Interviewer: What is the target, and where does the binder sit?

Designer: The target is a DUF6915 domain-containing protein. A nanobody is modeled against a largely helical site, with some strand and loop, where aromatic and leucine side chains lie among acidic ones. All structures and binding effects here are computed, and none has been checked by experiment.

Interviewer: The target sequence is: MNPYHHALSSAQKFGGIVDDYLPIHQWFDESKAFFPDFRHRALRHHAEGIFLCERLFGATITNSDDREISTRFIGEQHVKEDLGRIPTVQDWLSCLAPERWMLTAGGARENKKSTDRDKDRSVGPVSSSLLQGYKHDNTSG

The starting nanobody is: QLQLVESGGGLVQAGGSMRLSCAASRNIRYDVMGWHRQAPGKQRELVAKIRFSVTYYADSVKGRFTISRDNTKNTVYLQMNSLKVEDTAVYYCAAHENWFNREYWGQGTQVTVSS

Predicted structure:
Amino acid sequence: MNPYHHALSSAQKFGGIVDDYLPIHQWFDESKAFFPDFRHRALRHHAEGIFLCERLFGATITNSDDREISTRFIGEQHVKEDLGRIPTVQDWLSCLAPERWMLTAGGARENKKSTDRDKDRSVGPVSSSLLQGYKHDNTSG
Amino acid sequence: QLQLVESGGGLVQAGGSMRLSCAASRNIRYDVMGWHRQAPGKQRELVAKIRFSVTYYADSVKGRFTISRDNTKNTVYLQMNSLKVEDTAVYYCAAHENWFNREYWGQGTQVTVSS
């Protein structure tokens, strides 16, 4: 599916017009610059790519019907329309055979100890004078 | 970080037109760009914003003002037509960077509409 068809589907699903959604769907498909076939989707068509999309575009966009639409829902729609599911990066990499250079420690601190100290944290909420939708009353005229 | 420089403000007669420009010091492709204004004794208000090709306008300017961007020049524009005395204000360019949740402001440019 090309970005225009995804954006038309978004407009049918969430309201507004194609142009409201086209930038997000184009972003998912920009990986075609590296691979002109289905393999380009390994770069962005996964749960982590949807998270990146949300980080770049914000948690919501406001469509031309003055509705706030979840960026996550738009990203999920794109990936599901192309793949029928939302894989993880791990799912995409499951066919990857390790090569020696992938396993070599880049730093002097690589050792044979346990790896159970991974404590990743999520980012906090976003607030800005430009991110608020039409809660300002002068937008409705 | 991100620096914003407004230009194009000045004096104009009611009914006239004026174009504001906001030059950014880096690529603004992913940023929410916008214009706010503050008239004397009034609160600062959002006038227009643009995210990619999606735009928003305050009702008081809808149909008269147009926001646009040129990503090759890292510049945002506000075309102001059919200006009214009530449009007299300091106009500020603003940017929001979603990745780090940071907001940037220009210094402002005065727009004065005389009757």

Numbering runs sequentially along each chain, with no antibody scheme. Each step is compared with the template, the best design so far. What happens with the binder mutations S53Y and H96Y?

Designer: Predicted binding is much weaker. In the template, S53 in CDR2 hydrogen-bonds to the backbone of target D19, while H96 in CDR3 hydrogen-bonds to target S128 and rests against L130 and L131. The variant cannot be placed reliably, and this pair alone cannot tell us which tyrosine is responsible.

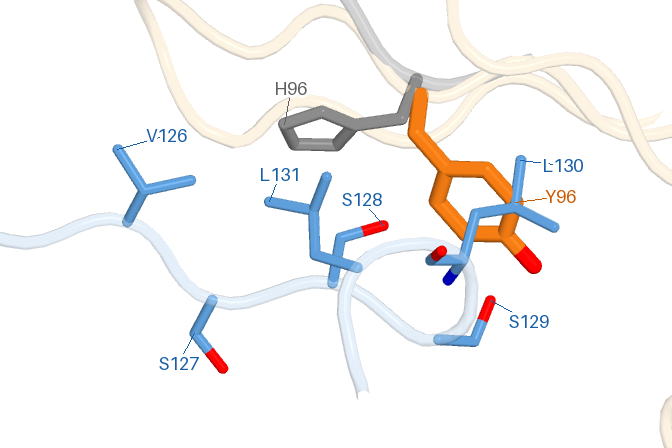
H96Y beside target S128, L130 and L131, with the old side chain gray, the new one orange and target residues blue. Each close-up shows one of several predicted models, with close polar atoms joined by dashes; the text goes by what most predictions agree on, which may be fewer bonds.

Interviewer: What about S53F alone?

Designer: It comes out far behind in the prediction, with no dependable pose. Phenylalanine lacks the hydroxyl that serine offers the backbone of target D19, and its ring may be too bulky for so close an approach.

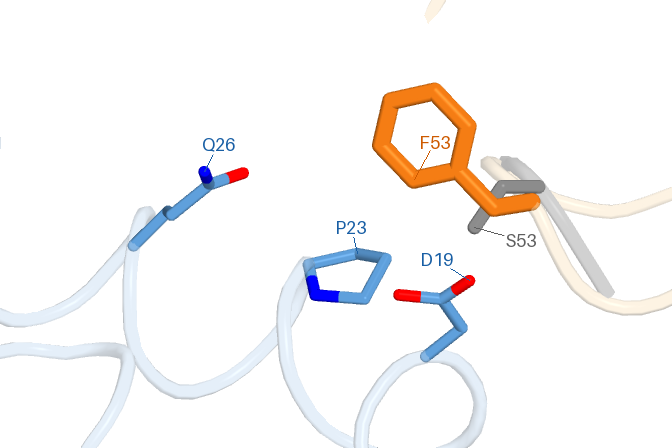
S53F near target D19, P23 and Q26.

Interviewer: And R51M, also in CDR2?

Designer: It is predicted to be very damaging. R51 only grazes target F57, T60 and I61, so its contacts hardly explain the size of the loss, and the variant's placement is uncertain. Arginine's charge or hydrogen-bonding tip, both absent in methionine, may matter.

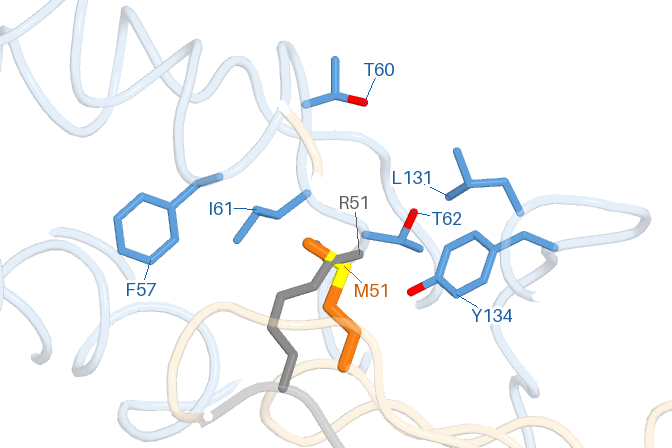
R51M with target F57, T60 and I61.

Interviewer: How does S53E fare?

Designer: Predicted binding is far weaker, and no credible pose emerges. Glutamate would bring negative charge near target D19, serine's hydrogen-bond partner. It is also larger than serine, like tyrosine and phenylalanine, so limited room could account for all three.

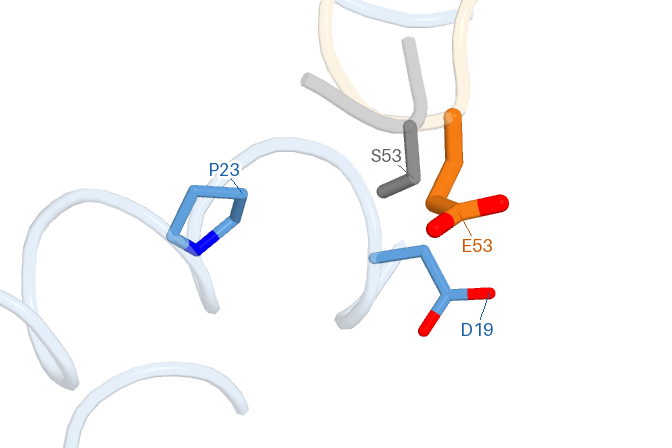
S53E next to target D19 and P23.

Interviewer: What does V54Y do?

Designer: It falls behind in the prediction. This CDR2 valine lightly brushes target D20 and T62. A tyrosine ring may not fit there, though without a reliable pose that is only an inference.

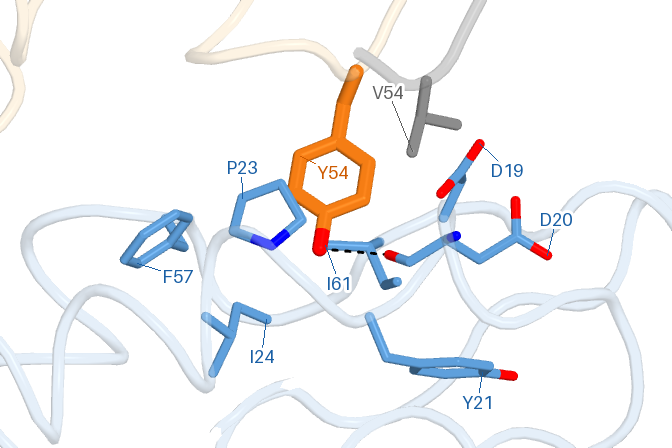
V54Y among target D20, P23, F57 and I61.

Interviewer: In CDR3, what about A94G?

Designer: It is predicted to be tolerated, with no real gain, so the template keeps alanine. Removing the methyl group loses most of this position's contact with target L130. The binder shifts, however, bringing its W105 against that leucine and its N98 against target F57, which may compensate.

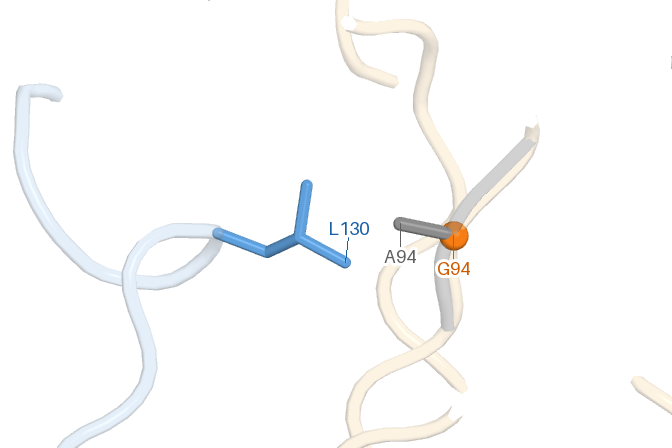
A94G beside target L130.

Interviewer: Suppose R51V and F52L come together?

Designer: The pair is predicted to be highly damaging. Binder F52 lies against target P23 and F57, both good partners for an aromatic face. Leucine lacks that face, and valine lacks arginine's reach and charge. Either could contribute, and the variant has no trustworthy pose to inspect.

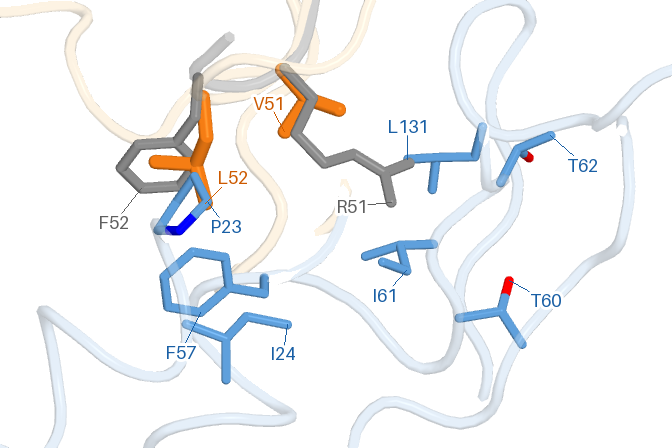
R51V and F52L near target P23, F57 and T60.

Interviewer: And F52S with E103I?

Designer: That step lands far behind in the prediction, with its placement unresolved. Serine removes the ring that meets target P23 and F57. In CDR3, isoleucine cannot reproduce the side-chain hydrogen bonds from E103 to target S128 and S129. The two costs cannot be separated.

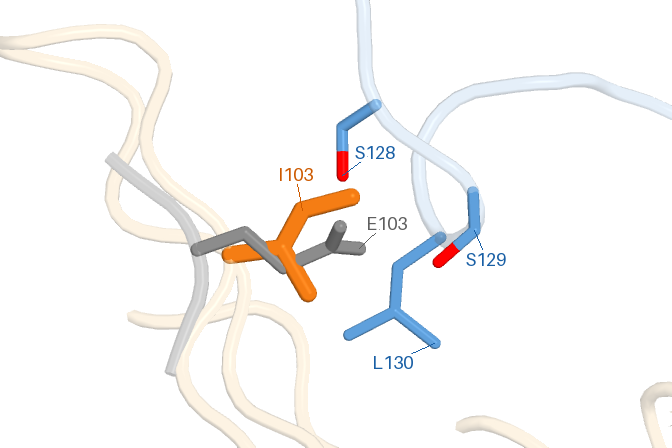
E103I alongside target S128, S129 and L130.

Interviewer: What comes of V32L with Y56K?

Designer: Predicted binding is stronger, and both mutations enter the template. In CDR2, Y56 only skims target N138, whereas K56 forms a salt bridge with target D66 and leans on Y134. In CDR1, the longer L32 keeps valine's contact with target L130 and reaches L131 too.

The pose also moves: binder L46 meets target Y134, binder S53 hydrogen-bonds to target D20, and binder V54 touches target N63. The new charge pair is a plausible cause of the gain, but this step does not isolate it.

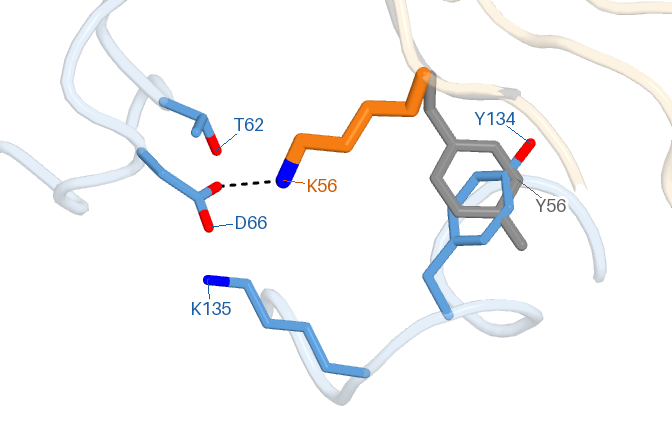
Y56K with target T62, D66, Y134 and K135.

Interviewer: How about G34M and R51F?

Designer: Together they make predicted binding much weaker, leaving no convincing pose. In this template, R51 hydrogen-bonds to the backbone of target F57 and T60, which a phenyl ring cannot do. G34 in CDR1 has only glancing contact with target L130, and methionine might crowd its surroundings.

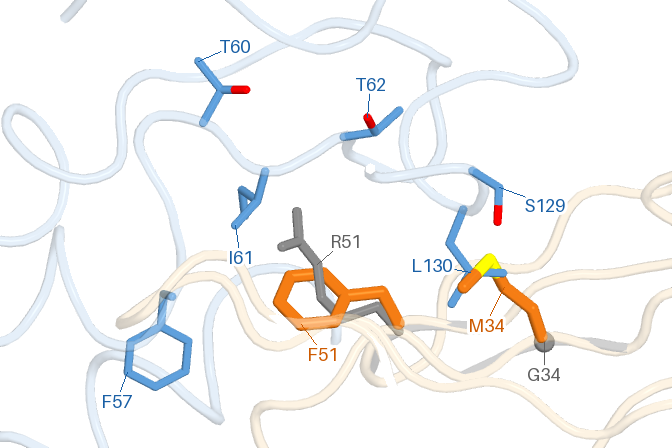
R51F and G34M with target F57, T60 and L130.

Interviewer: What happens when M33T accompanies H96Y?

Designer: The combination is predicted to be advantageous and becomes the template. Y96 gives up histidine's hydrogen bond to target S128 and its packing with L130, lying against S128 and L131. Binder position 33, in CDR1, scarcely reaches target L130 before or after. Elsewhere, binder Y30 gains a hydrogen bond to target E30.

Neither mutation can take sole credit. Still, tyrosine is acceptable at 96 here, which suggests that S53Y was the trouble in the opening step, although the template differed.

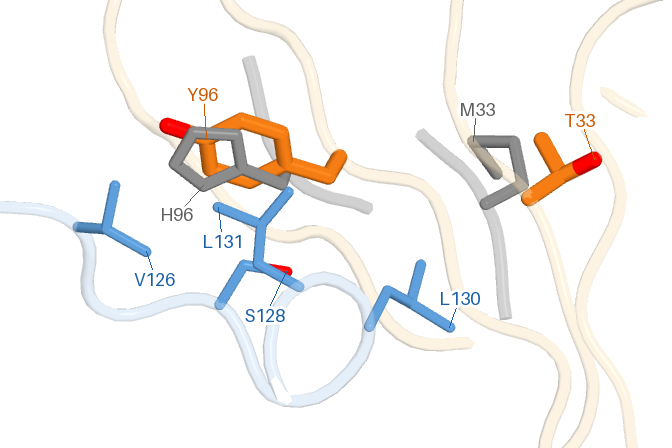
H96Y and M33T near target V126, S128, L130 and L131.

Interviewer: And L32V, returning to valine?

Designer: It comes out ahead in the prediction and is carried forward. Leucine contacts target L130 and L131, while valine has no consistent partner, so the local contacts do not explain the gain. The binder shifts, and perhaps the smaller residue lets it settle better. This also points toward Y56K as the useful half of the earlier pair.

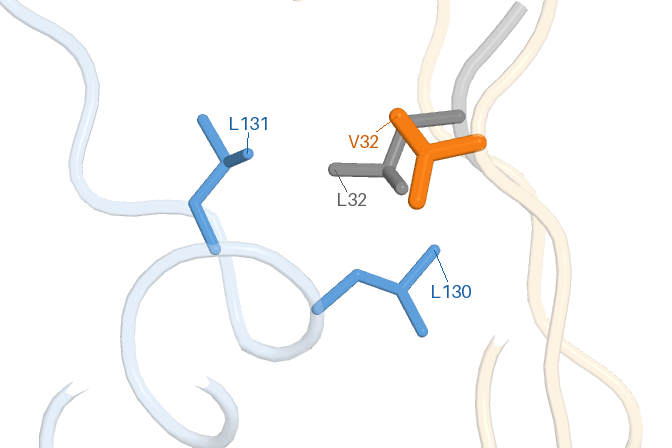
L32V beside target L130 and L131.

Interviewer: What do K56R and Y96R do together?

Designer: Predicted binding is far weaker. R56 preserves the salt bridge to target D66, but R96 finds no lasting contact, whereas the template's Y96 now rests on target L130. The pose changes, and binder Y30 loses its hydrogen bond to target E30. A charged group probably suits that leucine surface poorly, though K56R may share the blame.

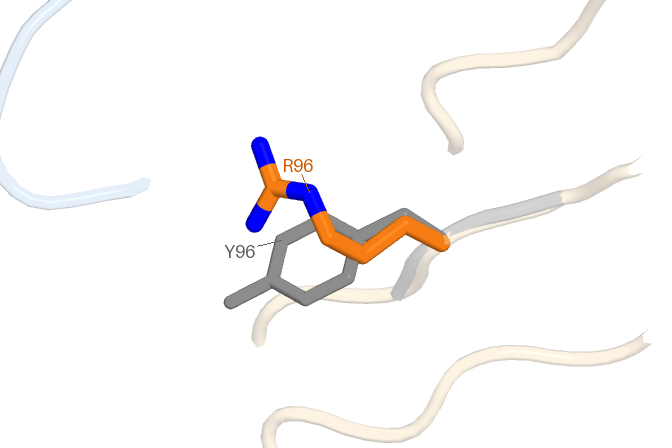
Y96R, with no target residue near enough to be drawn.

Interviewer: What about R51K with N98M?

Designer: They are predicted to be severely damaging, and the binder's position becomes uncertain. R51 lies against target F57 and hydrogen-bonds to its backbone, while N98 in CDR3 fits against target F57 and G58. Lysine keeps the charge but lacks arginine's flat, branched tip, and methionine replaces a compact amide with a longer nonpolar chain. Either might disturb this shared patch.

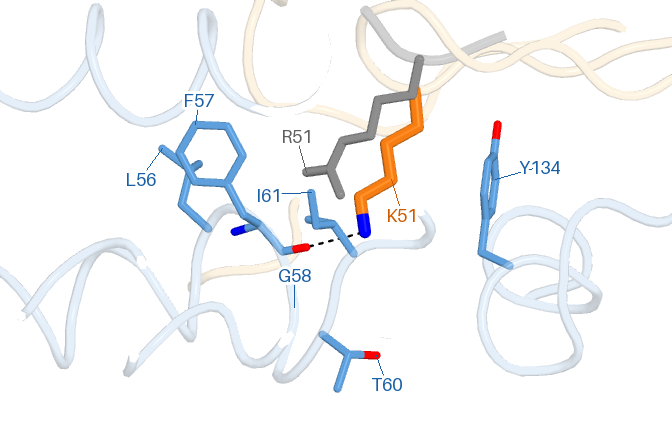
R51K near target L56, F57, G58 and T60.

Interviewer: How does K56Y compare, restoring the starting residue?

Designer: It trails far behind in the prediction. Tyrosine settles against target Y134 in a shifted pose, but the salt bridge to target D66 is gone. This single mutation isolates position 56 and suggests that the charge pair is worth more than the aromatic contact.

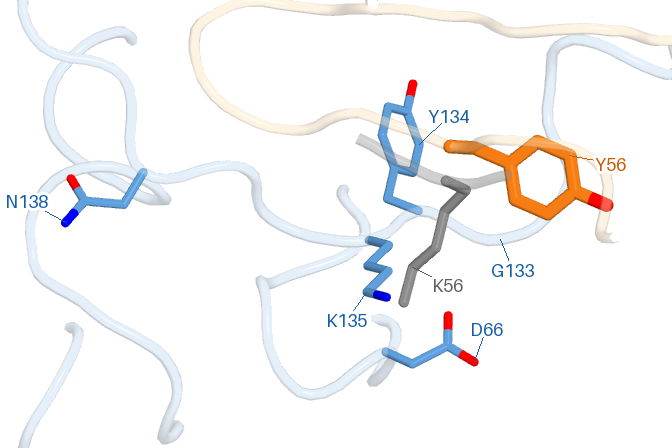
K56Y with target D66, Y134 and N138.

Interviewer: And G34E?

Designer: Predicted binding is weaker. Neither glycine nor glutamate holds a steady contact with the target, so the contacts offer no direct explanation. The pose moves, possibly because an added side chain disturbs the binder's own packing.

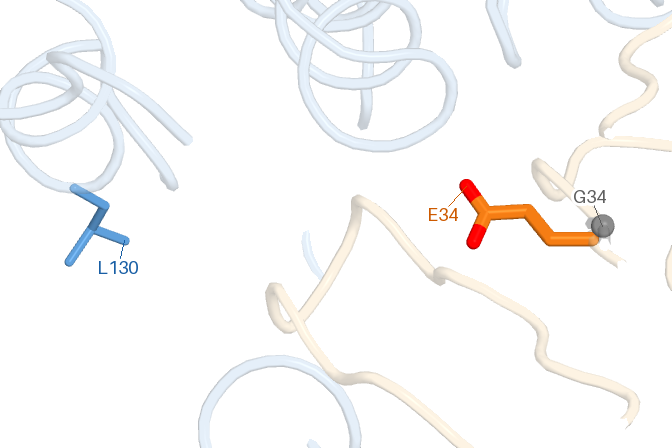
G34E shown with target L130.

Interviewer: What is the result of K56R with W99E?

Designer: The step is predicted to be very damaging. W99 in CDR3 spreads across target L52, R55 and L56. In the altered pose, glutamate retains contact and a backbone-to-backbone hydrogen bond with target R55, but loses both leucines and forms no salt bridge. Binder R56 still pairs with target D66, so lost hydrophobic packing is the likelier cause, although K56R is never seen alone.

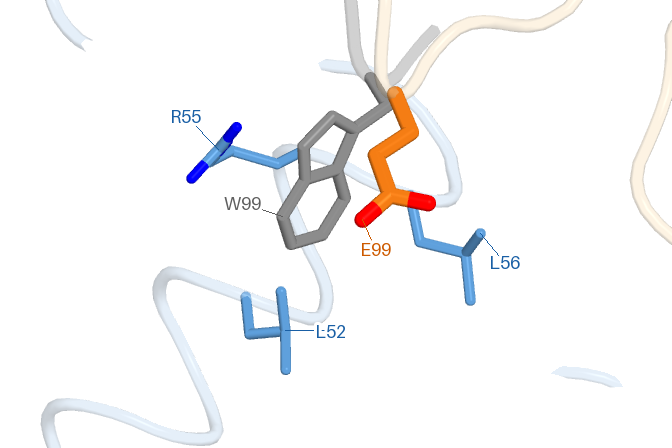
W99E against target L52, R55 and L56.

Interviewer: Which design ranks highest overall?

Designer: The template carrying M33T, Y56K and H96Y, with valine back at 32. Its predicted binding is much stronger than the starting nanobody's, and confidence in the modeled interface is moderate.

Its sequence is: QLQLVESGGGLVQAGGSMRLSCAASRNIRYDVTGWHRQAPGKQRELVAKIRFSVTKYADSVKGRFTISRDNTKNTVYLQMNSLKVEDTAVYYCAAYENWFNREYWGQGTQVTVSS

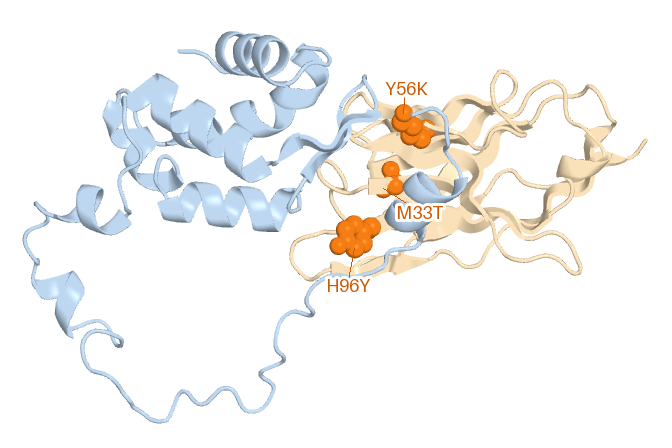
The whole final complex, with the target pale blue, the binder pale orange and the side chains changed by M33T, Y56K and H96Y as orange spheres.

Interviewer: So what does this target want from a binder?

Designer: The predictions favor positive charges facing its acids, with binder K56 at target D66 and binder R29 at target E30, though only the former is probed by mutation. They also favor aromatic rings on its hydrophobic patches: binder Y30 on target W27, L56 and F57, binder F52 on target P23 and F57, binder W99 across target L52, R55 and L56, and binder Y96 on target L130. Support for those rings comes from contacts and paired mutations, so their individual worth is less certain.

In the binder's CDR2, the predictions prefer arginine at 51 to reach the target backbone, a small hydrogen-bonding serine at 53 and a compact valine at 54. In CDR1, they favor keeping 32 and 34 small. They argue against bulk or negative charge at 53, against losing the positive charge at 56 and, more tentatively, against trading the rings at 96 and 99 for charged side chains.